Mutations in a minibinder against an Lrp/AsnC family regulator

The target is an Lrp/AsnC family transcriptional regulator from Paracoccus.

Target sequence: MPDATDLRILRQLLADPDASNALLAERAGVTAASLWRRLEKMSETGVISAVQNQIDWRALGWEVQVSLRFTLDKTEPRAFDEFMAAARKVPEVTEIQTFLGSVDLRLSVIARDMAHWQQIYRDRILTLPHVSDSDALMLVSTIKDSQEMAL

Starting binder, 64 residues: SIEEYLRQARIFRDKDGNVYFRGSRELQLEADIVSIKPSKKKPNHYDVTWLVNGKLVIKSYEVQ

All structures and binding effects described here are computational predictions, not experimental measurements.

The first mutant changes binder Phe12, which packs against target Leu137, to Val. Its predicted grip is about that of the reference, the best design so far, which remains the starting binder. Val12 has no steady target contact, and binder Phe21 stops packing on target Met138, so both contacts appear dispensable.

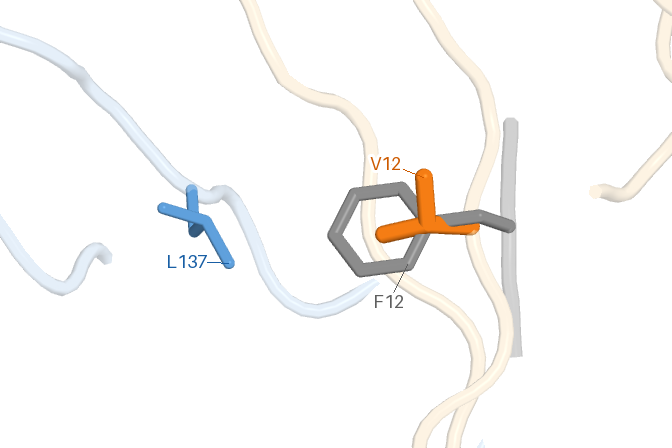
Phe12 to Val near Leu137, with the old side chain gray, the new one orange and target residues blue. These views use one predicted model apiece and draw its polar contacts as dashes; the discussion ignores those that don't recur across predictions.

Arg25 to Tyr and Gln28 to Leu come together in the binder's second helix. Arg25 grazes target Tyr121, Leu126 and Ser134, while Gln28 rests on Trp117 and Tyr121. The pair is predicted to bind like the reference and is not kept. Tyr25 packs on target Leu126 and Ser134, but Leu28 retains only Tyr121, so gains and losses may cancel.

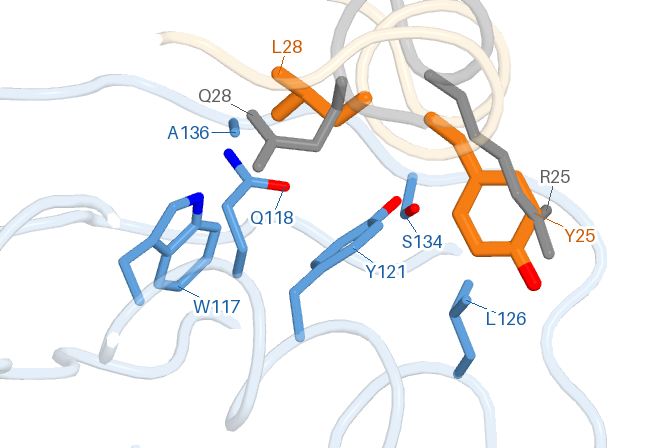
Arg25 to Tyr and Gln28 to Leu among target Trp117, Tyr121, Leu126 and Ser134.

Ile58 to Thr alters a residue in the binder's fifth strand with no steady target contact. Computed affinity improves, and this mutant becomes the reference. Thr58 has no steady contact either, so the interface does not explain the gain.

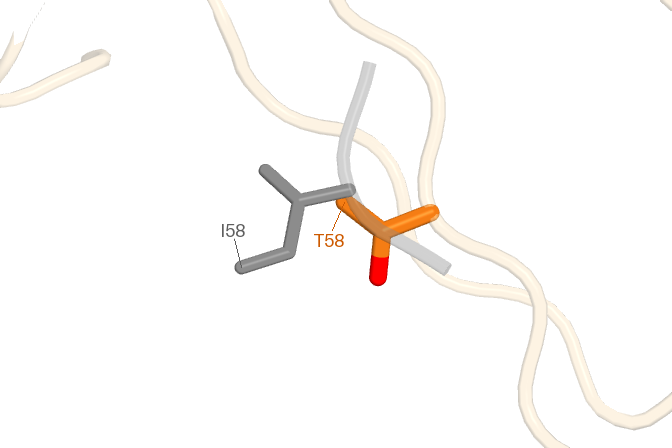
Ile58 to Thr, with no target residue close enough to draw.

Val19 to Gln lies in the binder's second strand, where valine forms backbone hydrogen bonds with target Val140 and Ser141 and packs against both. According to the model, it probably impairs recognition. Gln19 keeps the backbone bonds but loses the packing on Val140, suggesting that a polar side chain suits this hydrophobic neighbor poorly.

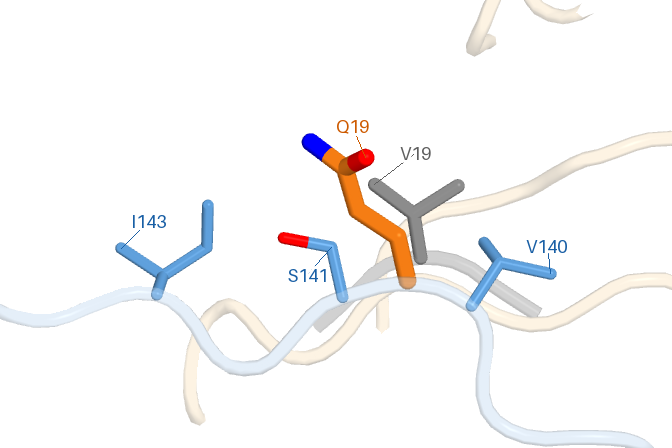
Val19 to Gln beside target Val140, Ser141 and Ile143.

Gly23 to Ile adds a side chain where the same strand only brushes target Ala136. The predicted grip tightens, and the mutation joins the reference. Ile23 makes a backbone hydrogen bond with Ala136 and packs on target Met138, while binder Gln28 gains a hydrogen bond to target Trp117. Isoleucine favors extended backbones, so it may steady the strand pairing as well as cover the methionine.

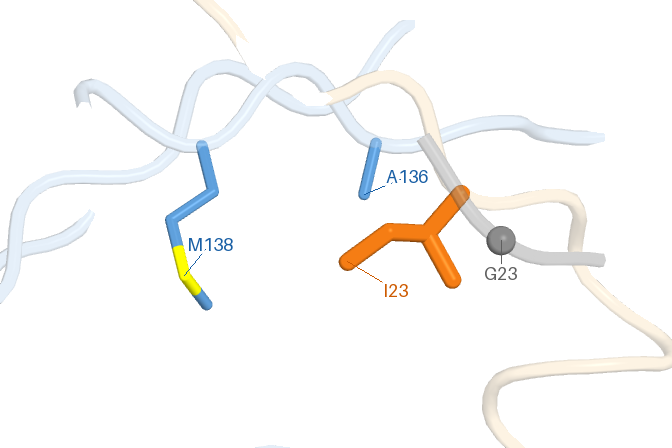
Gly23 to Ile beside target Ala136 and Met138.

Arg25 to Thr replaces a binder residue that now has two kinds of hydrogen bond to target Ser134, one joining the backbones. The swap gives a weaker predicted binder. Thr25 still bonds to Ser134, but the backbone pairing is gone. Threonine, shorter than arginine or tyrosine and branched near the backbone, may fit this helical position less well.

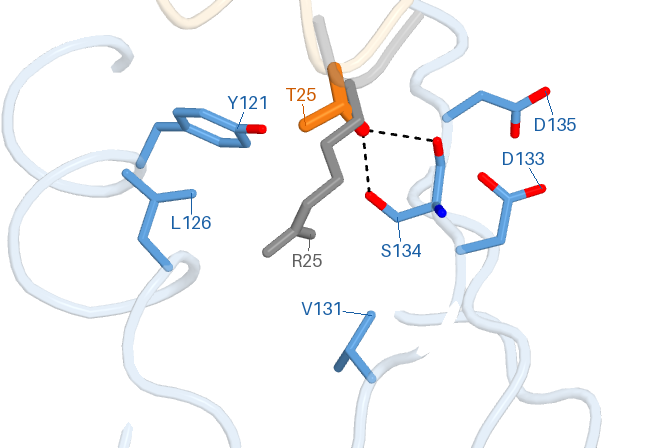
Arg25 to Thr near target Tyr121, Leu126 and Ser134.

Ser24 to Asn changes a binder residue in slight contact with target Ser134 and Asp135. Computed affinity worsens. Asn24 touches them just as lightly, but binder Gln28 loses its hydrogen bond to target Trp117, perhaps because the larger residue shifts the adjoining helix.

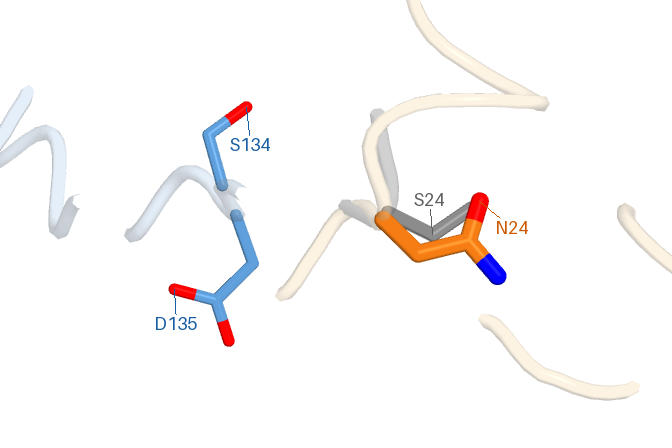
Ser24 to Asn beside target Ser134 and Asp135.

Phe21 to Leu is combined with Val34 to Lys. Binder Phe21 pairs with the backbone of target Met138, and Val34 grazes target Met114. The model indicates that the pair probably enhances recognition, and both enter the reference. Leu21 keeps the backbone bond, and Lys34 has no steady target contact. The contacts do not explain the gain, and neither mutation can be credited alone.

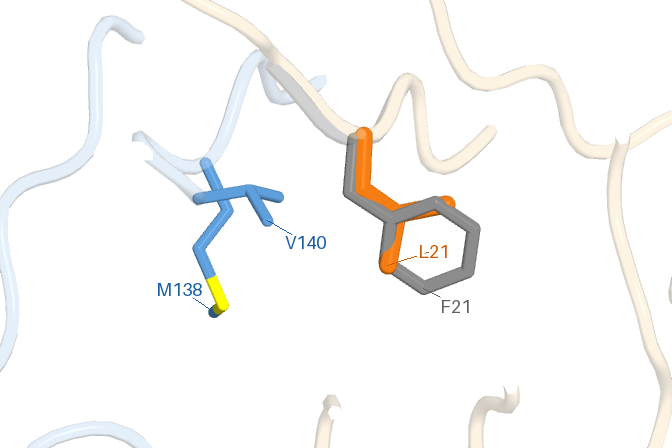
Phe21 to Leu near target Met138 and Val140.

Tyr46 to Phe removes a hydroxyl from a binder ring lying against target Val140. The modelled grip neither tightens nor loosens, and the reference stands. Phe46 still covers Val140 and also reaches target Met149, suggesting that the hydroxyl is unnecessary.

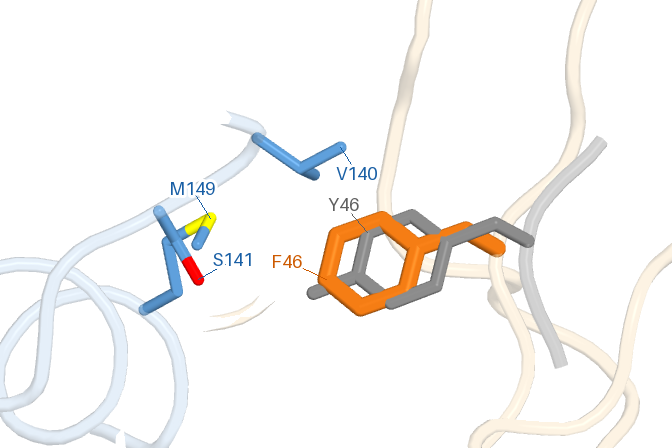
Tyr46 to Phe near target Val140, Ser141 and Met149.

Leu21 to Ser returns to the binder position paired with the backbone of target Met138. The result is predicted to be a far weaker binder. That bond survives, but binder Val19 stops packing on target Ser141 and Arg25 loses its backbone bond to target Ser134. A hydrophobic side chain at 21, as leucine and phenylalanine provide, probably supports the whole strand.

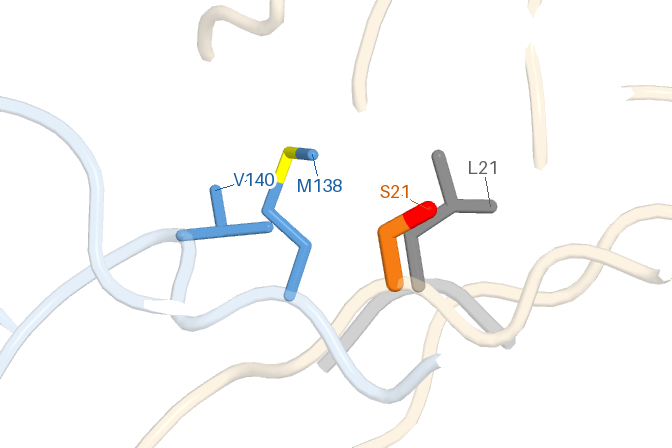
Leu21 to Ser near target Met138 and Val140.

Arg22 to Tyr removes a binder charge that forms a salt bridge with target Asp135 but lies near the like-charged Arg69. The arginine also packs on target Leu137. Computed affinity is maintained, and the reference is unchanged. Tyr22 hydrogen bonds to Asp135 and packs on it and Leu137, so relief of repulsion may offset the lost salt bridge.

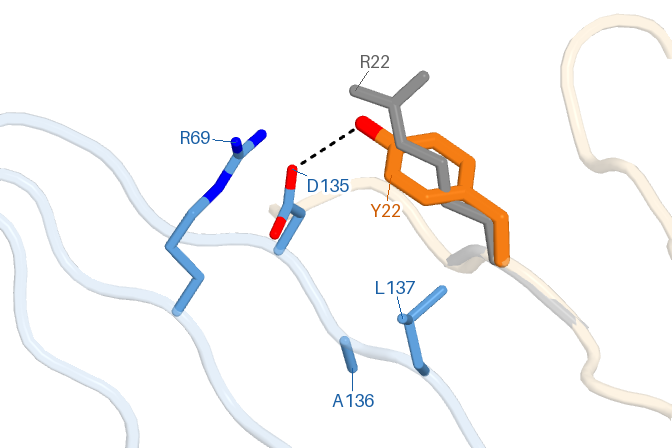
Arg22 to Tyr among target Arg69, Asp135 and Leu137.

Phe12 to Arg and Leu29 to Tyr replace binder residues resting on target Leu137 and Leu126, respectively. In the model, they are likely to impair recognition severely. Arg12 has no steady contact, Tyr29 stays on Leu126, and binder Arg25 loses a hydrogen bond to target Ser134. Since Val12 gave up Leu137 harmlessly, the new charge or the bulkier residue at 29 may be responsible, but they are not tested separately.

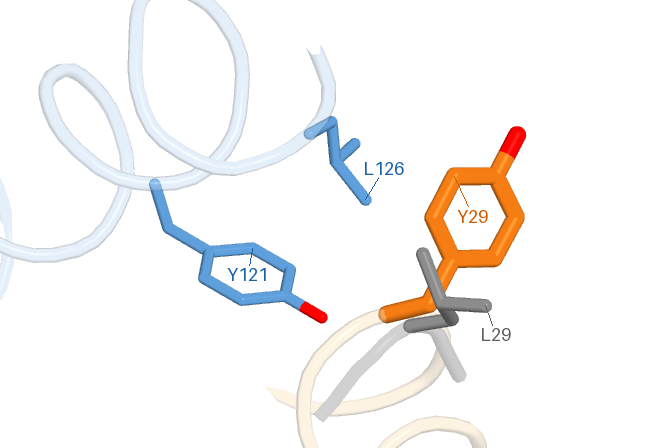
Leu29 to Tyr beside target Tyr121 and Leu126.

Tyr20 to Trp enlarges a binder ring that covers target Leu137 and Leu139. The predicted grip holds about level, so tyrosine stays. Trp20 keeps both contacts and adds target Met138, suggesting that either ring covers this hydrophobic patch adequately.

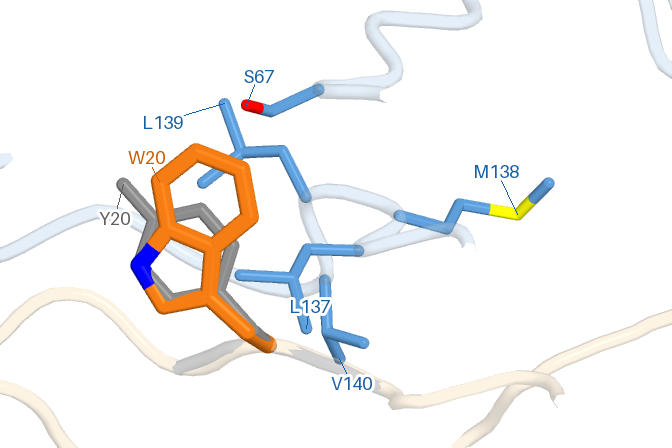
Tyr20 to Trp near target Leu137, Met138 and Leu139, with the old binder laid onto the new pose.

Asn18 to Tyr accompanies Ile23 to Val. Binder Asn18 packs on target Thr142, while Ile23 bonds to target Ala136 and packs on Met138. Together the swaps yield a weaker predicted binder. Tyr18 adds target Leu139 to its contacts, whereas the shorter Val23 keeps its backbone bond but no longer reaches Met138. Losing that packing or the asparagine could account for the decline.

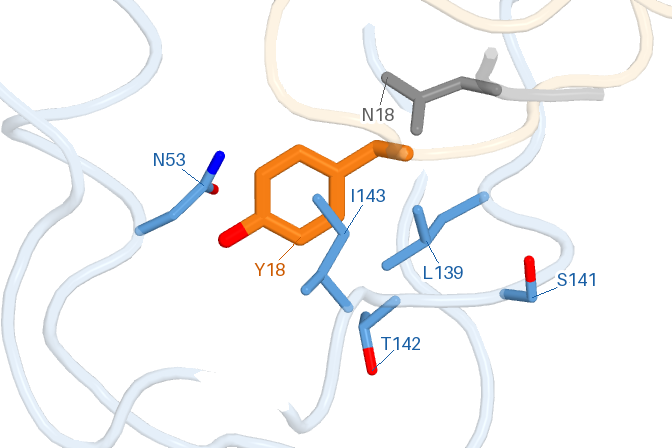
Asn18 to Tyr near target Leu139, Ser141 and Thr142.

Asp32 to Tyr changes a residue in the binder's third strand that packs on target Gln118 and forms a salt bridge with Arg122. Computed affinity stays about the same, and the mutation is not adopted. Tyr32 packs on target Met114, Ala115 and Gln118 and hydrogen bonds to the Ala115 backbone, plausibly compensating for the salt bridge.

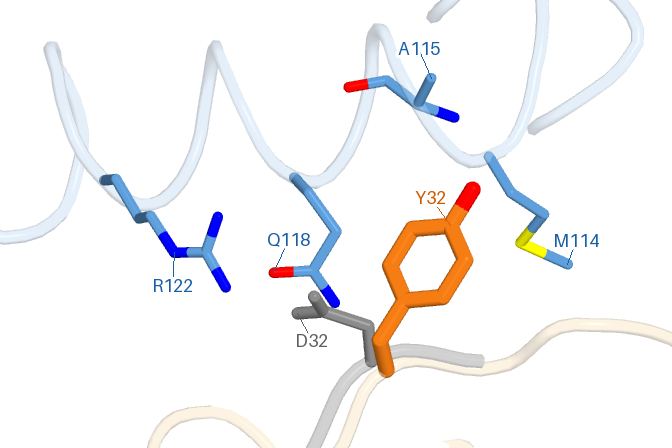
Asp32 to Tyr among target Met114, Ala115, Gln118 and Arg122.

Ile2 to Pro is paired with Arg22 to Gln. Binder Ile2 has no steady target contact, and Arg22 lies by target Arg69, Asp135 and Leu137. The model suggests that recognition probably remains intact, and the reference stands. Pro2 also lacks steady contact, while Gln22 hydrogen bonds to Asp135 and packs on Leu137, again implying that position 22 needs no charge.

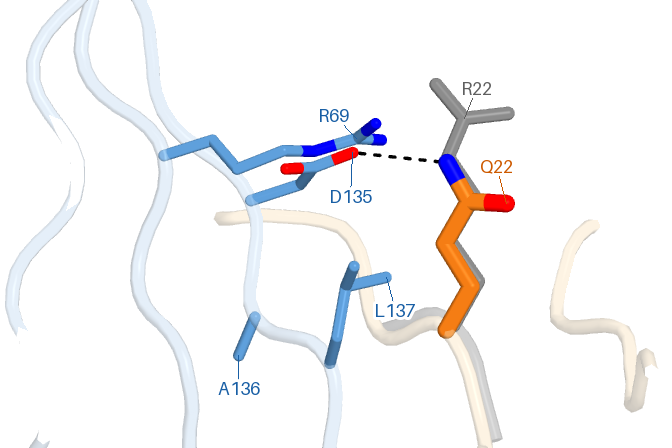
Arg22 to Gln among target Arg69, Asp135 and Leu137.

Gln28 to Ile replaces a binder residue that packs on target Trp117 and Tyr121 and hydrogen bonds to Trp117. The modelled grip loosens. Ile28 keeps the packing but cannot make that bond, and binder Arg25 loses a hydrogen bond to target Ser134. Leu28 was tolerated alongside Tyr25, but before the Trp117 bond had formed, so that bond may now matter.

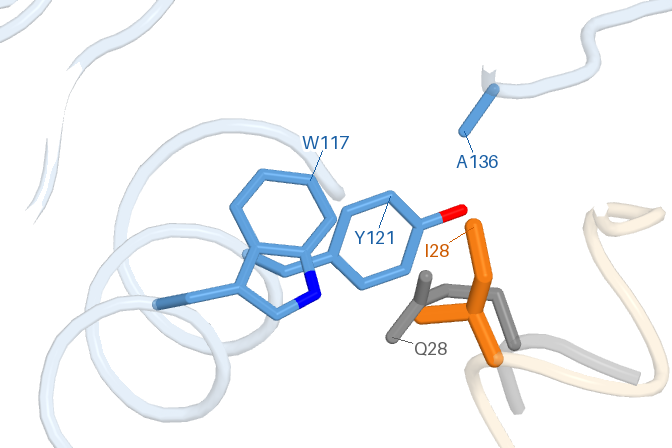
Gln28 to Ile beside target Trp117 and Tyr121.

Asn18 to Thr alters the binder residue packed against target Thr142. The substitution is expected to weaken binding. Thr18 only skims target Leu139, Ser141 and Thr142, and binder Val19 stops packing on Ser141, although Tyr46 gains a hydrogen bond to it. Both mutants at 18 lose this Val19 contact, so asparagine may help seat the end of the strand.

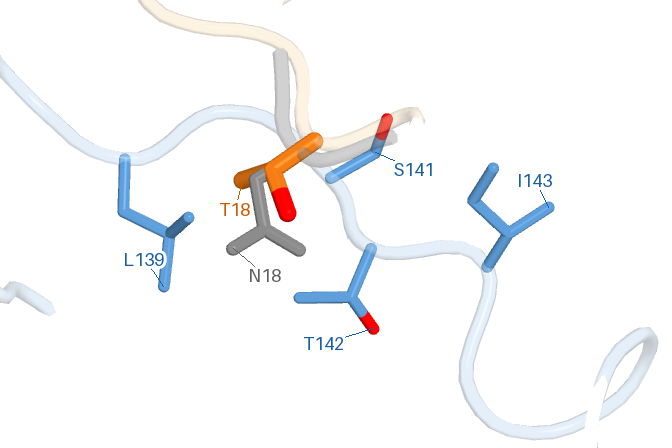
Asn18 to Thr near target Leu139, Ser141 and Thr142.

The best design carries Phe21 to Leu, Gly23 to Ile, Val34 to Lys and Ile58 to Thr. It is predicted to bind far better than the starting binder, with a confidently modelled interface.

Final binder: SIEEYLRQARIFRDKDGNVYLRISRELQLEADIKSIKPSKKKPNHYDVTWLVNGKLVTKSYEVQ

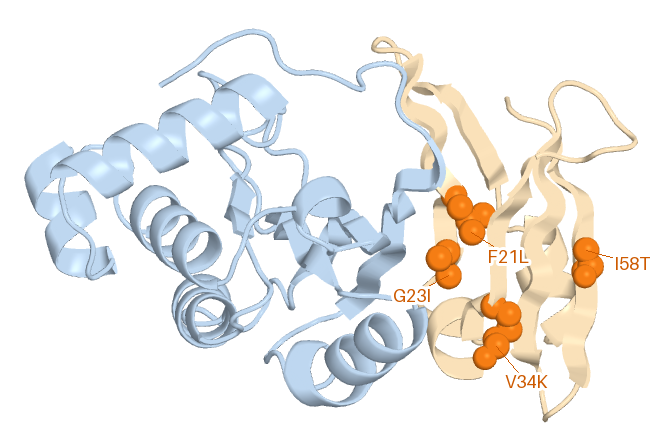
The final complex, with the target pale blue, the binder pale orange and side chains that differ from the start as orange spheres.

The predictions favor a binder that pairs its backbone with the target strand from Ser134 to Ser141, through binder positions 19, 21, 23 and 25. They favor hydrophobic side chains along this edge: Val19 against target Val140, leucine at 21 and Ile23 against target Met138. Either aromatic tested serves at 20, over target Leu137 and Leu139, and at 46, over Val140. Binder Ile33 and Ile36 add hydrophobic packing but are untested.

Among polar binder residues, the predictions favor keeping Asn18 by target Thr142, the small Ser24, Arg25 at target Ser134 and Gln28 at target Trp117. The salt bridges at 22 and 32 appear replaceable by neutral residues that both pack and hydrogen bond. The changes they disfavor are polar residues at 19 and especially 21, threonine at 18 or 25, asparagine at 24, isoleucine at 28, and the pairs Tyr18 with Val23 and Arg12 with Tyr29.